# Shaping a minibinder for a MoaD/ThiS family protein

Our target is a bacterial protein of the MoaD/ThiS family, whose members are small sulfur carriers with a ubiquitin-like fold.

Target sequence: MSWFGKRAPTIAVHVLIRGRIGEGWYDVDRTVKLAPGTTLAQLIADGERLGLPLATAVADSPHLAHTLMWNGERCPVDEHGARVLADGDELYLLAPLAGG

We start from this 94-residue minibinder: MSRRMILYLAKYIASMAEWAREQARNNMEFHRGFLKDEEDVRRFRRGLKAYADELLRELEGSGDPEDRELYEYVLYVKSYVDEVVDDIERIMRQ

A model of the two together, with the target as the first chain:
Amino acid sequence: MSWFGKRAPTIAVHVLIRGRIGEGWYDVDRTVKLAPGTTLAQLIADGERLGLPLATAVADSPHLAHTLMWNGERCPVDEHGARVLADGDELYLLAPLAGG
Amino acid sequence: MSRRMILYLAKYIASMAEWAREQARNNMEFHRGFLKDEEDVRRFRRGLKAYADELLRELEGSGDPEDRELYEYVLYVKSYVDEVVDDIERIMRQ
Repeated sequence: MSWFGKRAPTIAVHVLIRGRIGEGWYDVDRTVKLAPGTTLAQLIADGERLGLPLATAVADSPHLAHTLMWNGERCPVDEHGARVLADGDELYLLAPLAGG
Repeated sequence: MSRRMILYLAKYIASMAEWAREQARNNMEFHRGFLKDEEDVRRFRRGLKAYADELLRELEGSGDPEDRELYEYVLYVKSYVDEVVDDIERIMRQ
């Protein structure tokens, strides 16, 4: 088997979570490695395990569920949750900052 | 911060303002912890403009023509936020 010395393939997704979201202040700027075939909804649901409070951020600020930015385009979570993430994808969750 | 990231963040700023205006125009339930009153609208405007100012600082002083074009775009977005939020305020006062 040619895979014996090969690590399982992963994709890399850049996650930026910044600003006041619900009761919390976030300053997350991380690239996470995920299994190929991971959907947006799965990443959000499993974010806590990855050290990314994505489910909490989306739940605490419902407007962010409608304004998630995926590769420069607005992608509401409820319309795009089943969409499969690709290597190099960029996901931004930004809240308006009060006072910078 | 890369030019691509700055461009995406500038688009994000504009898109969030437009989405909020759409909610106000449609009298939808966007008040769930969002634009409930005048103070929320002031914070929203201030927050979006603060993001734009952060992007402008990243680009300030560069001699690179692409950075100068992006700087002008972010300036446009900052002004656009004011126009959109002004619309939101007018709608909310009706």

The site on the target spans strands bearing Leu16, Tyr92 and Leu94, a helical stretch from Pro62 to Thr67, and loops around Gly72 and Pro96. All the structures and outcomes we will discuss are computed, with predicted interface scores standing in for measured affinities.

Each variant is made from the best design so far, the reference, and compared with it. Our first reference is the starting design, which cannot be placed reliably on the target.

## The first helix and the target's strands

We begin with p.Met5Lys, which scores far above the start and becomes the reference. The binder now has a credible pose, in which Lys5, on its first helix, forms a salt bridge with target Asp29. With no reliable earlier pose to compare, we cannot say that this bridge causes the gain.

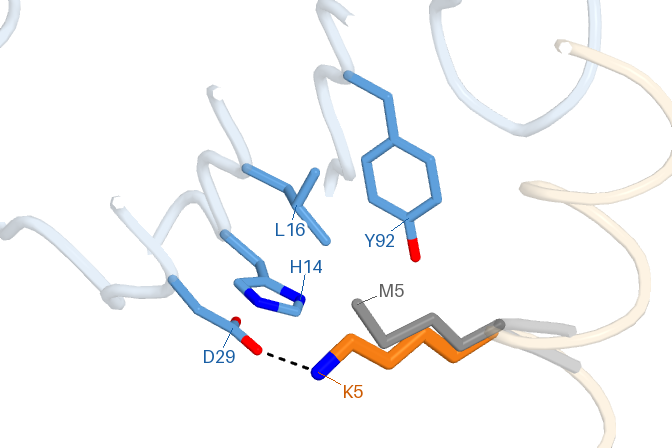
Here is p.Met5Lys, with the old side chain in gray, the new one in orange, and target His14, Leu16, Asp29 and Tyr92 in blue. Dashes in these pictures mark polar contacts in a single prediction; the text counts only contacts that most of the models share.

## The binder's loop and second helix

With p.Glu29Lys, predicted binding is greatly reduced. Neither side chain at this binder loop position keeps a contact with the target. Elsewhere, the binder loses its salt bridge to target Glu73, a contact with Pro96 and a backbone hydrogen bond to Ala98. The charge reversal may act indirectly, but the contacts do not tell us how.

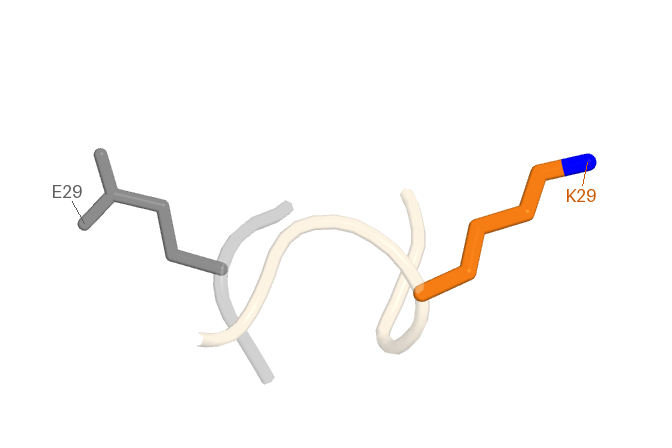
For p.Glu29Lys, the old binder is laid onto the new pose, with no target residue near enough to draw.

Next comes p.Tyr51Gln, which is far inferior by the score. Tyr51, on the binder's second helix, lies against target Arg18, Leu94 and Ala95 and hydrogen-bonds to the backbones of Arg18 and Ala95. With glutamine, the pose becomes uncertain, so a flexible polar side chain seems a poor substitute for the ring.

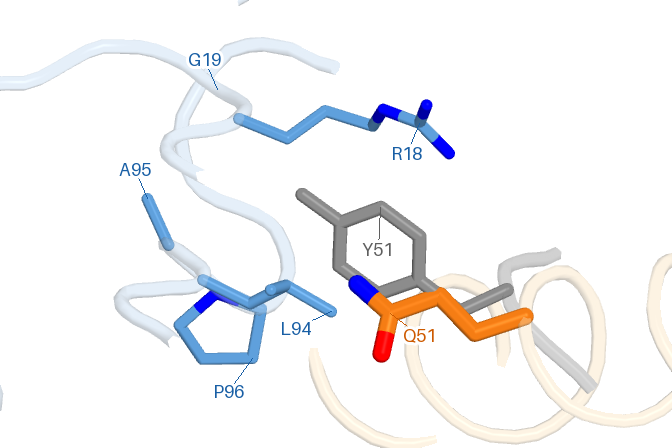
We see p.Tyr51Gln beside target Arg18, Leu94, Ala95 and Pro96.

The variant p.Leu35Ile scores below the reference. Leu35, in the binder's loop, only grazes target Leu97, and isoleucine makes no lasting contact. Binder Arg43 also comes close to target Arg20, so repulsion between like charges may contribute.

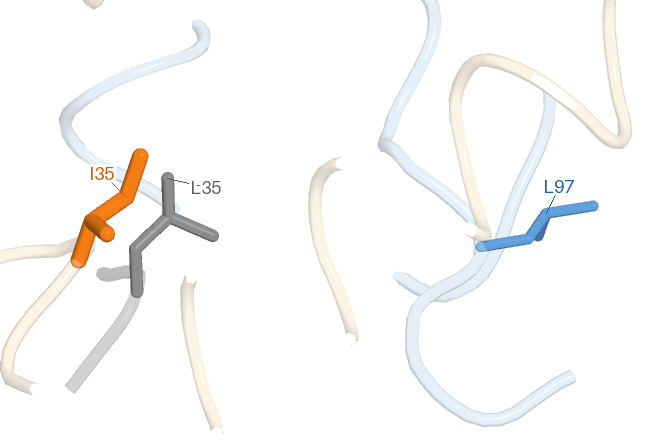
This view shows p.Leu35Ile with target Leu97.

## The central face of the first helix

For p.Met16Gln, predicted binding is sharply reduced. Binder Met16 rests against target Thr67 and Pro96, whereas glutamine hydrogen-bonds to His63 and the Leu94 backbone. Binder Lys11 also loses its links to target Gly72 and Glu73. The new bonds may not repay the cost of taking an amide out of water.

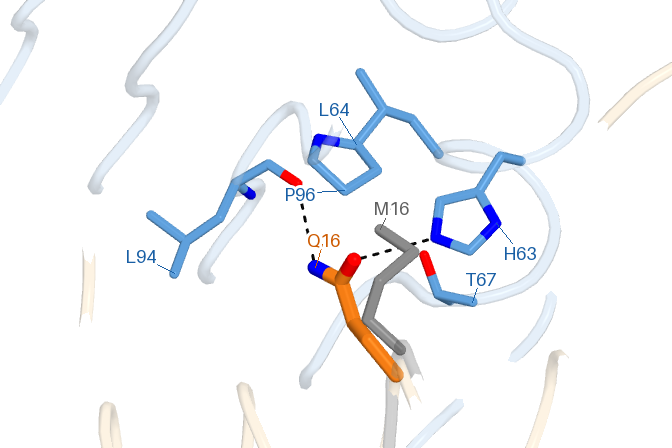
Target His63, Thr67, Leu94 and Pro96 accompany p.Met16Gln.

Now take p.Tyr12Trp, which is superior by the score and is carried forward. The binder's tyrosine hydrogen-bonds to target Thr67 and the Leu94 backbone. Tryptophan gives up those bonds, keeps packing against Met69 and Leu94, and reaches Ala95 and Pro96. Its broad ring may suit that nonpolar patch in this particular design, though neighbouring contacts shift too.

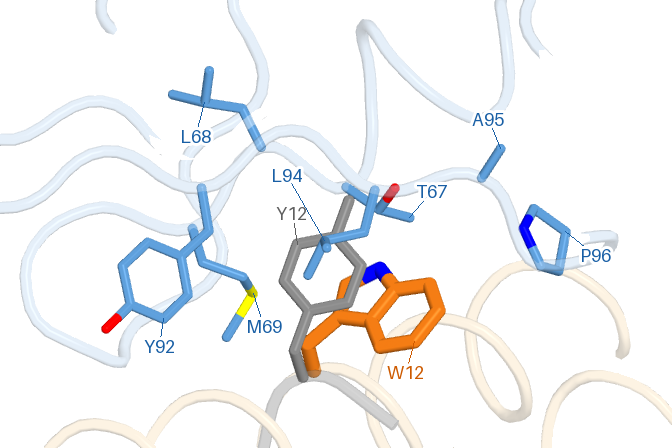
Here p.Tyr12Trp sits among target Thr67, Met69, Leu94, Ala95 and Pro96.

The pair p.Tyr8Arg + p.Lys11Arg scores far below the reference. Beforehand, binder Tyr8 lies against target Asn71, Gly72, Glu90 and Tyr92, while binder Lys11 bonds to the target's Gly72 backbone and pairs with Glu73. Afterwards there is no dependable pose, and this variant alone cannot separate the two mutations.

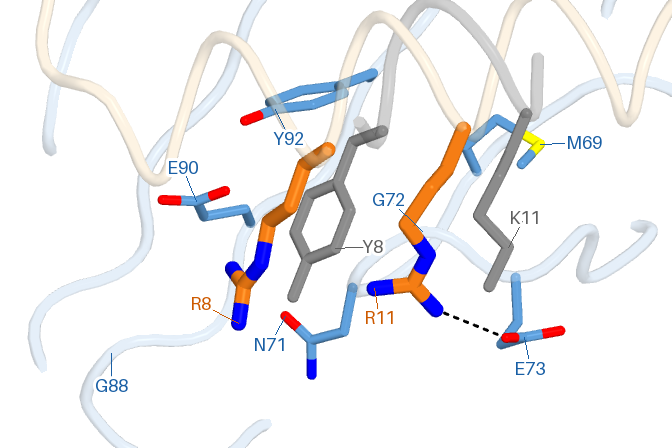
The pair p.Tyr8Arg + p.Lys11Arg appears with target Asn71, Gly72, Glu73, Glu90 and Tyr92.

On its own, p.Tyr8Arg is also far inferior by the score. The pose is again unresolved, so this mutation is enough to do the damage. Arginine might look like a partner for target Glu90, but the site apparently prefers tyrosine's flat aromatic surface.

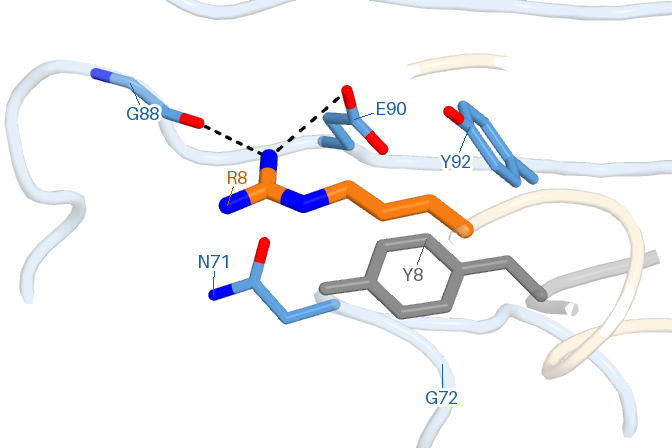
We see p.Tyr8Arg alone, near target Asn71, Gly72, Glu90 and Tyr92.

With p.Leu9Ile + p.Ser15Val, predicted binding is improved, and both mutations enter the reference. Binder Ile9 keeps leucine's contacts with target Tyr92 and Leu94 and adds Leu16. Binder Val15 keeps serine's contact with target Arg74 and adds Thr67 and Met69. Broader nonpolar packing is a plausible explanation, but we cannot credit either mutation separately.

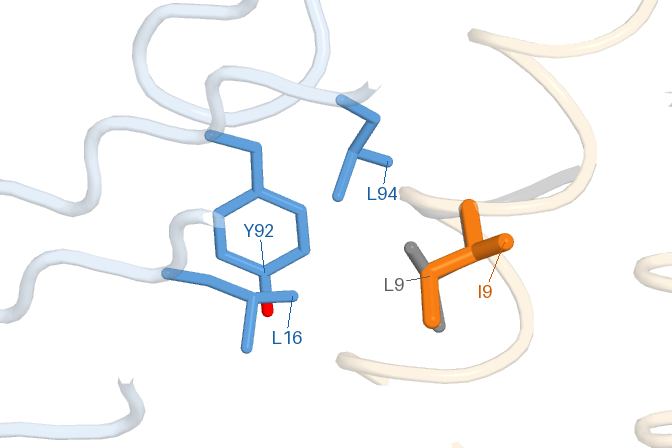
The p.Leu9Ile mutation is shown with target Leu16, Tyr92 and Leu94.

The combination p.Trp12Met + p.Trp19Glu scores below this new reference. Binder Met12 still touches target Met69 and Leu94 but misses Ala95 and Pro96. Binder Glu19 gains a salt bridge to target Arg74 while losing tryptophan's contact with Pro62. The bridge seems not to compensate for removing two large rings, though their individual roles remain unclear.

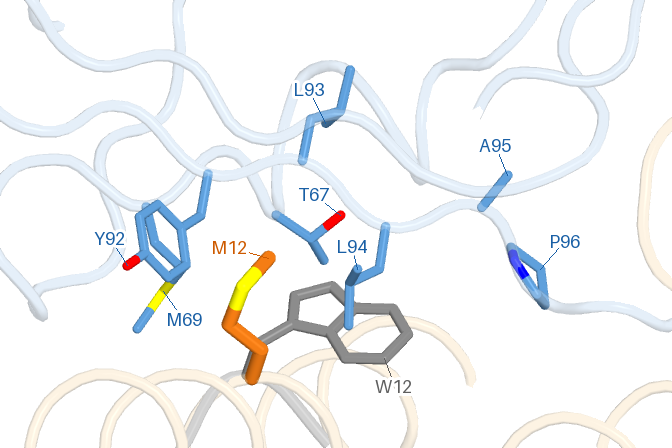
Target Met69, Tyr92, Leu94, Ala95 and Pro96 are drawn around p.Trp12Met.

With p.Ile9Asn, predicted binding is greatly reduced. The binder's isoleucine nestles against target Leu16, Tyr92 and Leu94, whereas asparagine scarcely reaches them. A short polar side chain probably leaves this hydrophobic patch poorly covered.

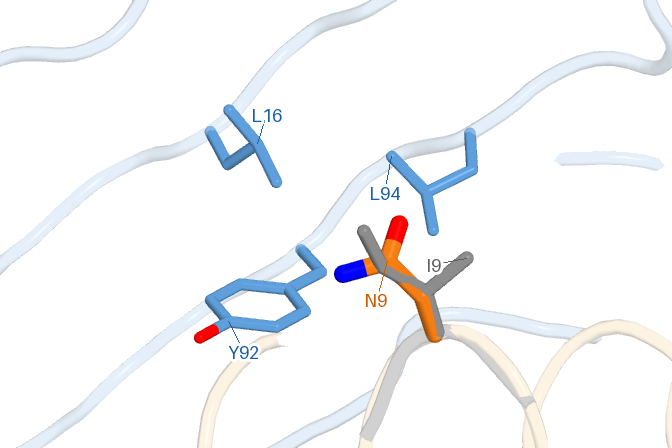
Here is p.Ile9Asn beside target Leu16, Tyr92 and Leu94.

## The charged rim and the aromatic positions

Back at binder position 5, p.Lys5Ile leaves predicted binding essentially unchanged, and the reference keeps lysine. Isoleucine touches target His14, giving up the Asp29 salt bridge and the packing against Leu16 and Tyr92. In this design, then, the bridge appears dispensable.

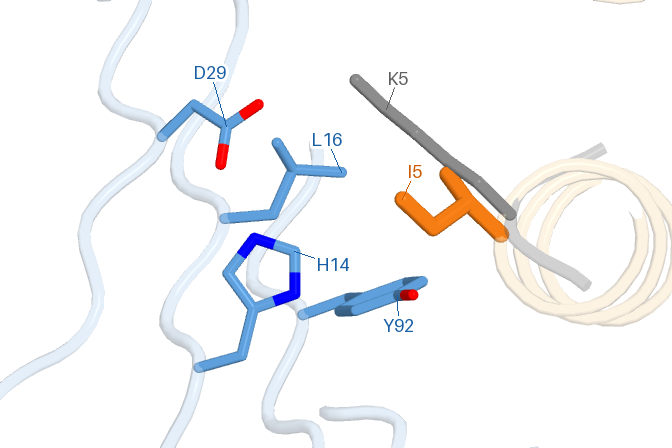
We see p.Lys5Ile with target His14, Leu16, Asp29 and Tyr92.

The reversal p.Trp12Tyr scores about level with the reference, so tryptophan stays. Tyrosine recovers hydrogen bonds to target Thr67 and the Leu94 backbone while letting go of Ala95 and Pro96. Tryptophan's earlier advantage may depend on its surroundings, which now include binder Ile9 and Val15.

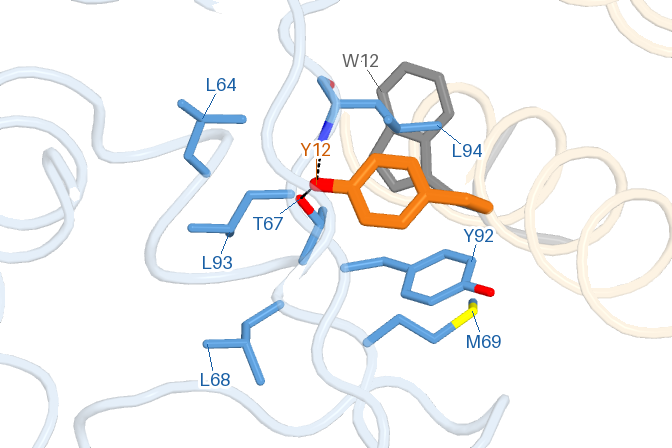
This view places p.Trp12Tyr among target Thr67, Met69, Tyr92 and Leu94.

For p.Arg4His, predicted binding is about the same, and arginine is retained. The binder's salt bridge to target Glu90 gives way to a hydrogen bond and packing with that same residue, apparently an even trade.

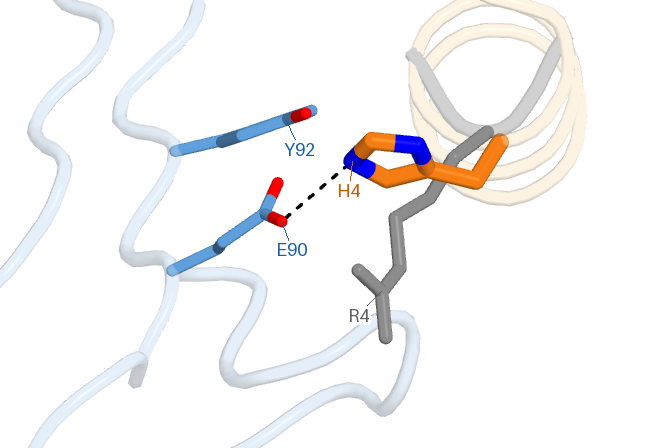
Target Glu90 and Tyr92 are shown beside p.Arg4His.

On the second helix, p.Gly47Ser + p.Tyr51Ile roughly ties the reference and is not adopted. Binder Ile51 only brushes target Ala95, losing tyrosine's hydrogen bonds and broad packing. But where binder Gly47 makes a backbone hydrogen bond to target Leu97, serine bonds to the backbones of both Leu97 and Ala98 and packs against them. One mutation may offset the other.

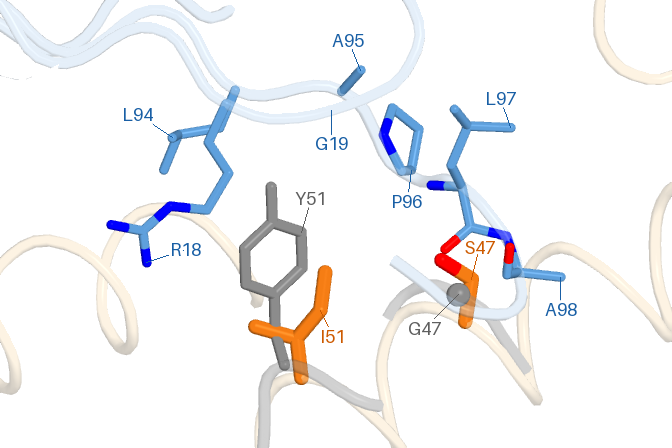
Here p.Gly47Ser + p.Tyr51Ile appears with target Arg18, Ala95, Pro96, Leu97 and Ala98.

The variant p.Lys11Ile + p.Glu54Leu is far inferior by the score. Binder position 11 trades its hydrogen bond to target Gly72 and salt bridge to Glu73 for contact with Met69. Binder position 54 loses its bridge to target Arg18 and merely skims Leu97. Lost charge pairing is a likely cause, but we cannot say which position matters more.

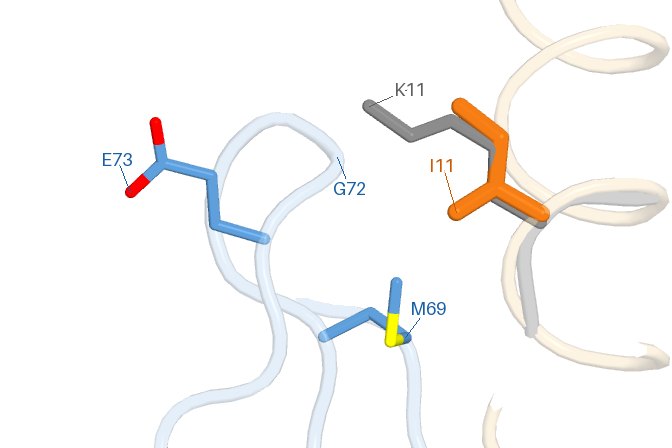
The p.Lys11Ile mutation is drawn with target Met69, Gly72 and Glu73.

With p.Trp12Phe, predicted binding is practically unchanged, and the reference stands. Phenylalanine covers target Met69 and Leu94 without tryptophan's reach to Ala95 and Pro96, while binder Met16 regains contact with target Pro96. All three aromatic side chains now perform similarly, suggesting that a ring over Met69 and Leu94 is sufficient.

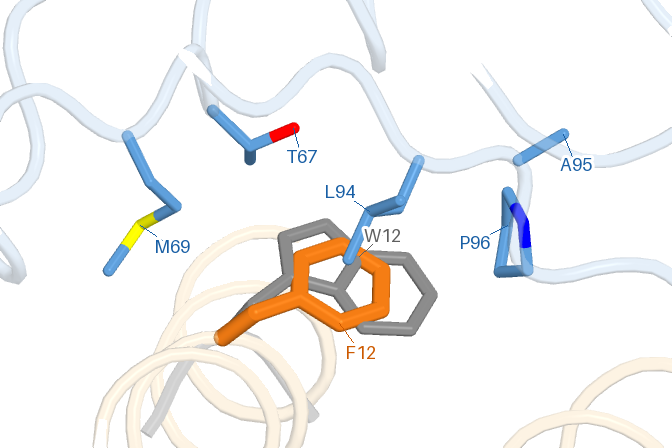
We see p.Trp12Phe near target Met69, Leu94, Ala95 and Pro96.

The pair p.Lys5Thr + p.Val15Ser scores on a par with the reference and is not carried forward. Binder Thr5 loses the bridge to target Asp29 but hydrogen-bonds to Tyr92. Binder Ser15 keeps target Arg74 while losing Thr67 and Met69. Both mutations may be tolerated, or their effects may cancel.

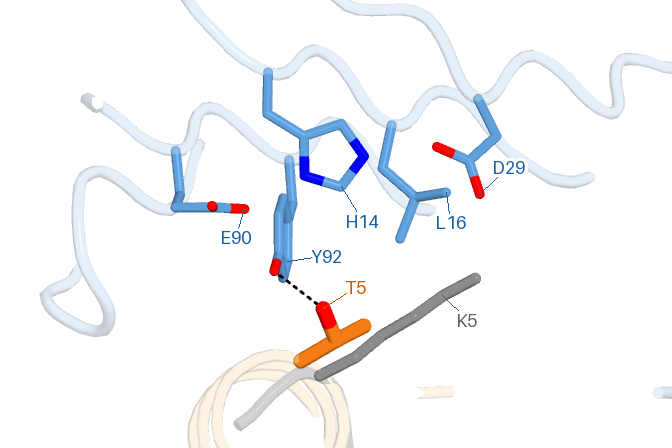
Target Leu16, Asp29, Glu90 and Tyr92 accompany p.Lys5Thr.

## The whole interface

Our best design carries p.Met5Lys + p.Leu9Ile + p.Tyr12Trp + p.Ser15Val. It scores far above the start, and its interface is predicted with confidence.

Final sequence: MSRRKILYIAKWIAVMAEWAREQARNNMEFHRGFLKDEEDVRRFRRGLKAYADELLRELEGSGDPEDRELYEYVLYVKSYVDEVVDDIERIMRQ

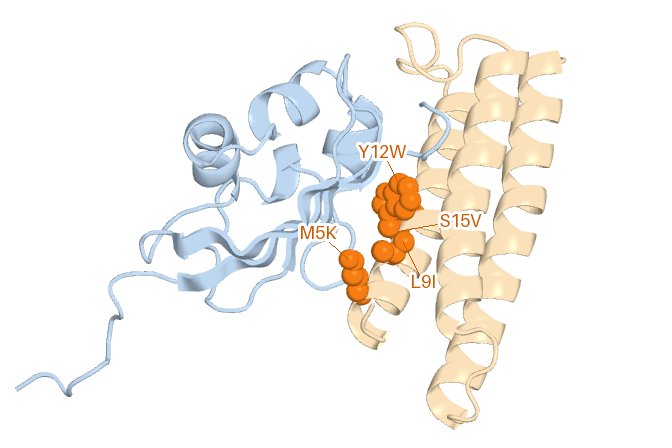
The final complex shows the target in pale blue and the binder in pale orange, with side chains that differ from the start as orange spheres.

So what does this target want? The predictions favor a binder whose first helix presents an aromatic and nonpolar face: tyrosine at position 8, isoleucine at 9 together with valine at 15, an aromatic ring at 12, methionine at 16 and probably tryptophan at 19. On the second helix, they favor Tyr51 against target Arg18 and Ala95, although isoleucine is tolerated alongside serine at 47.

At the rim, they favor keeping binder Lys11 and Glu54 opposite target Glu73 and Arg18, on the evidence of their joint replacement. Binder position 4 accepts arginine or histidine. Position 5 does far better with lysine than with the starting methionine, yet later accepts isoleucine, or threonine alongside serine at 15.

The predictions argue against polar amides at binder positions 9, 16 and 51, and against arginine at 8. They also counsel care in the binder's loop, where lysine at 29 and isoleucine at 35 reduce predicted binding even though neither stays in contact with the target.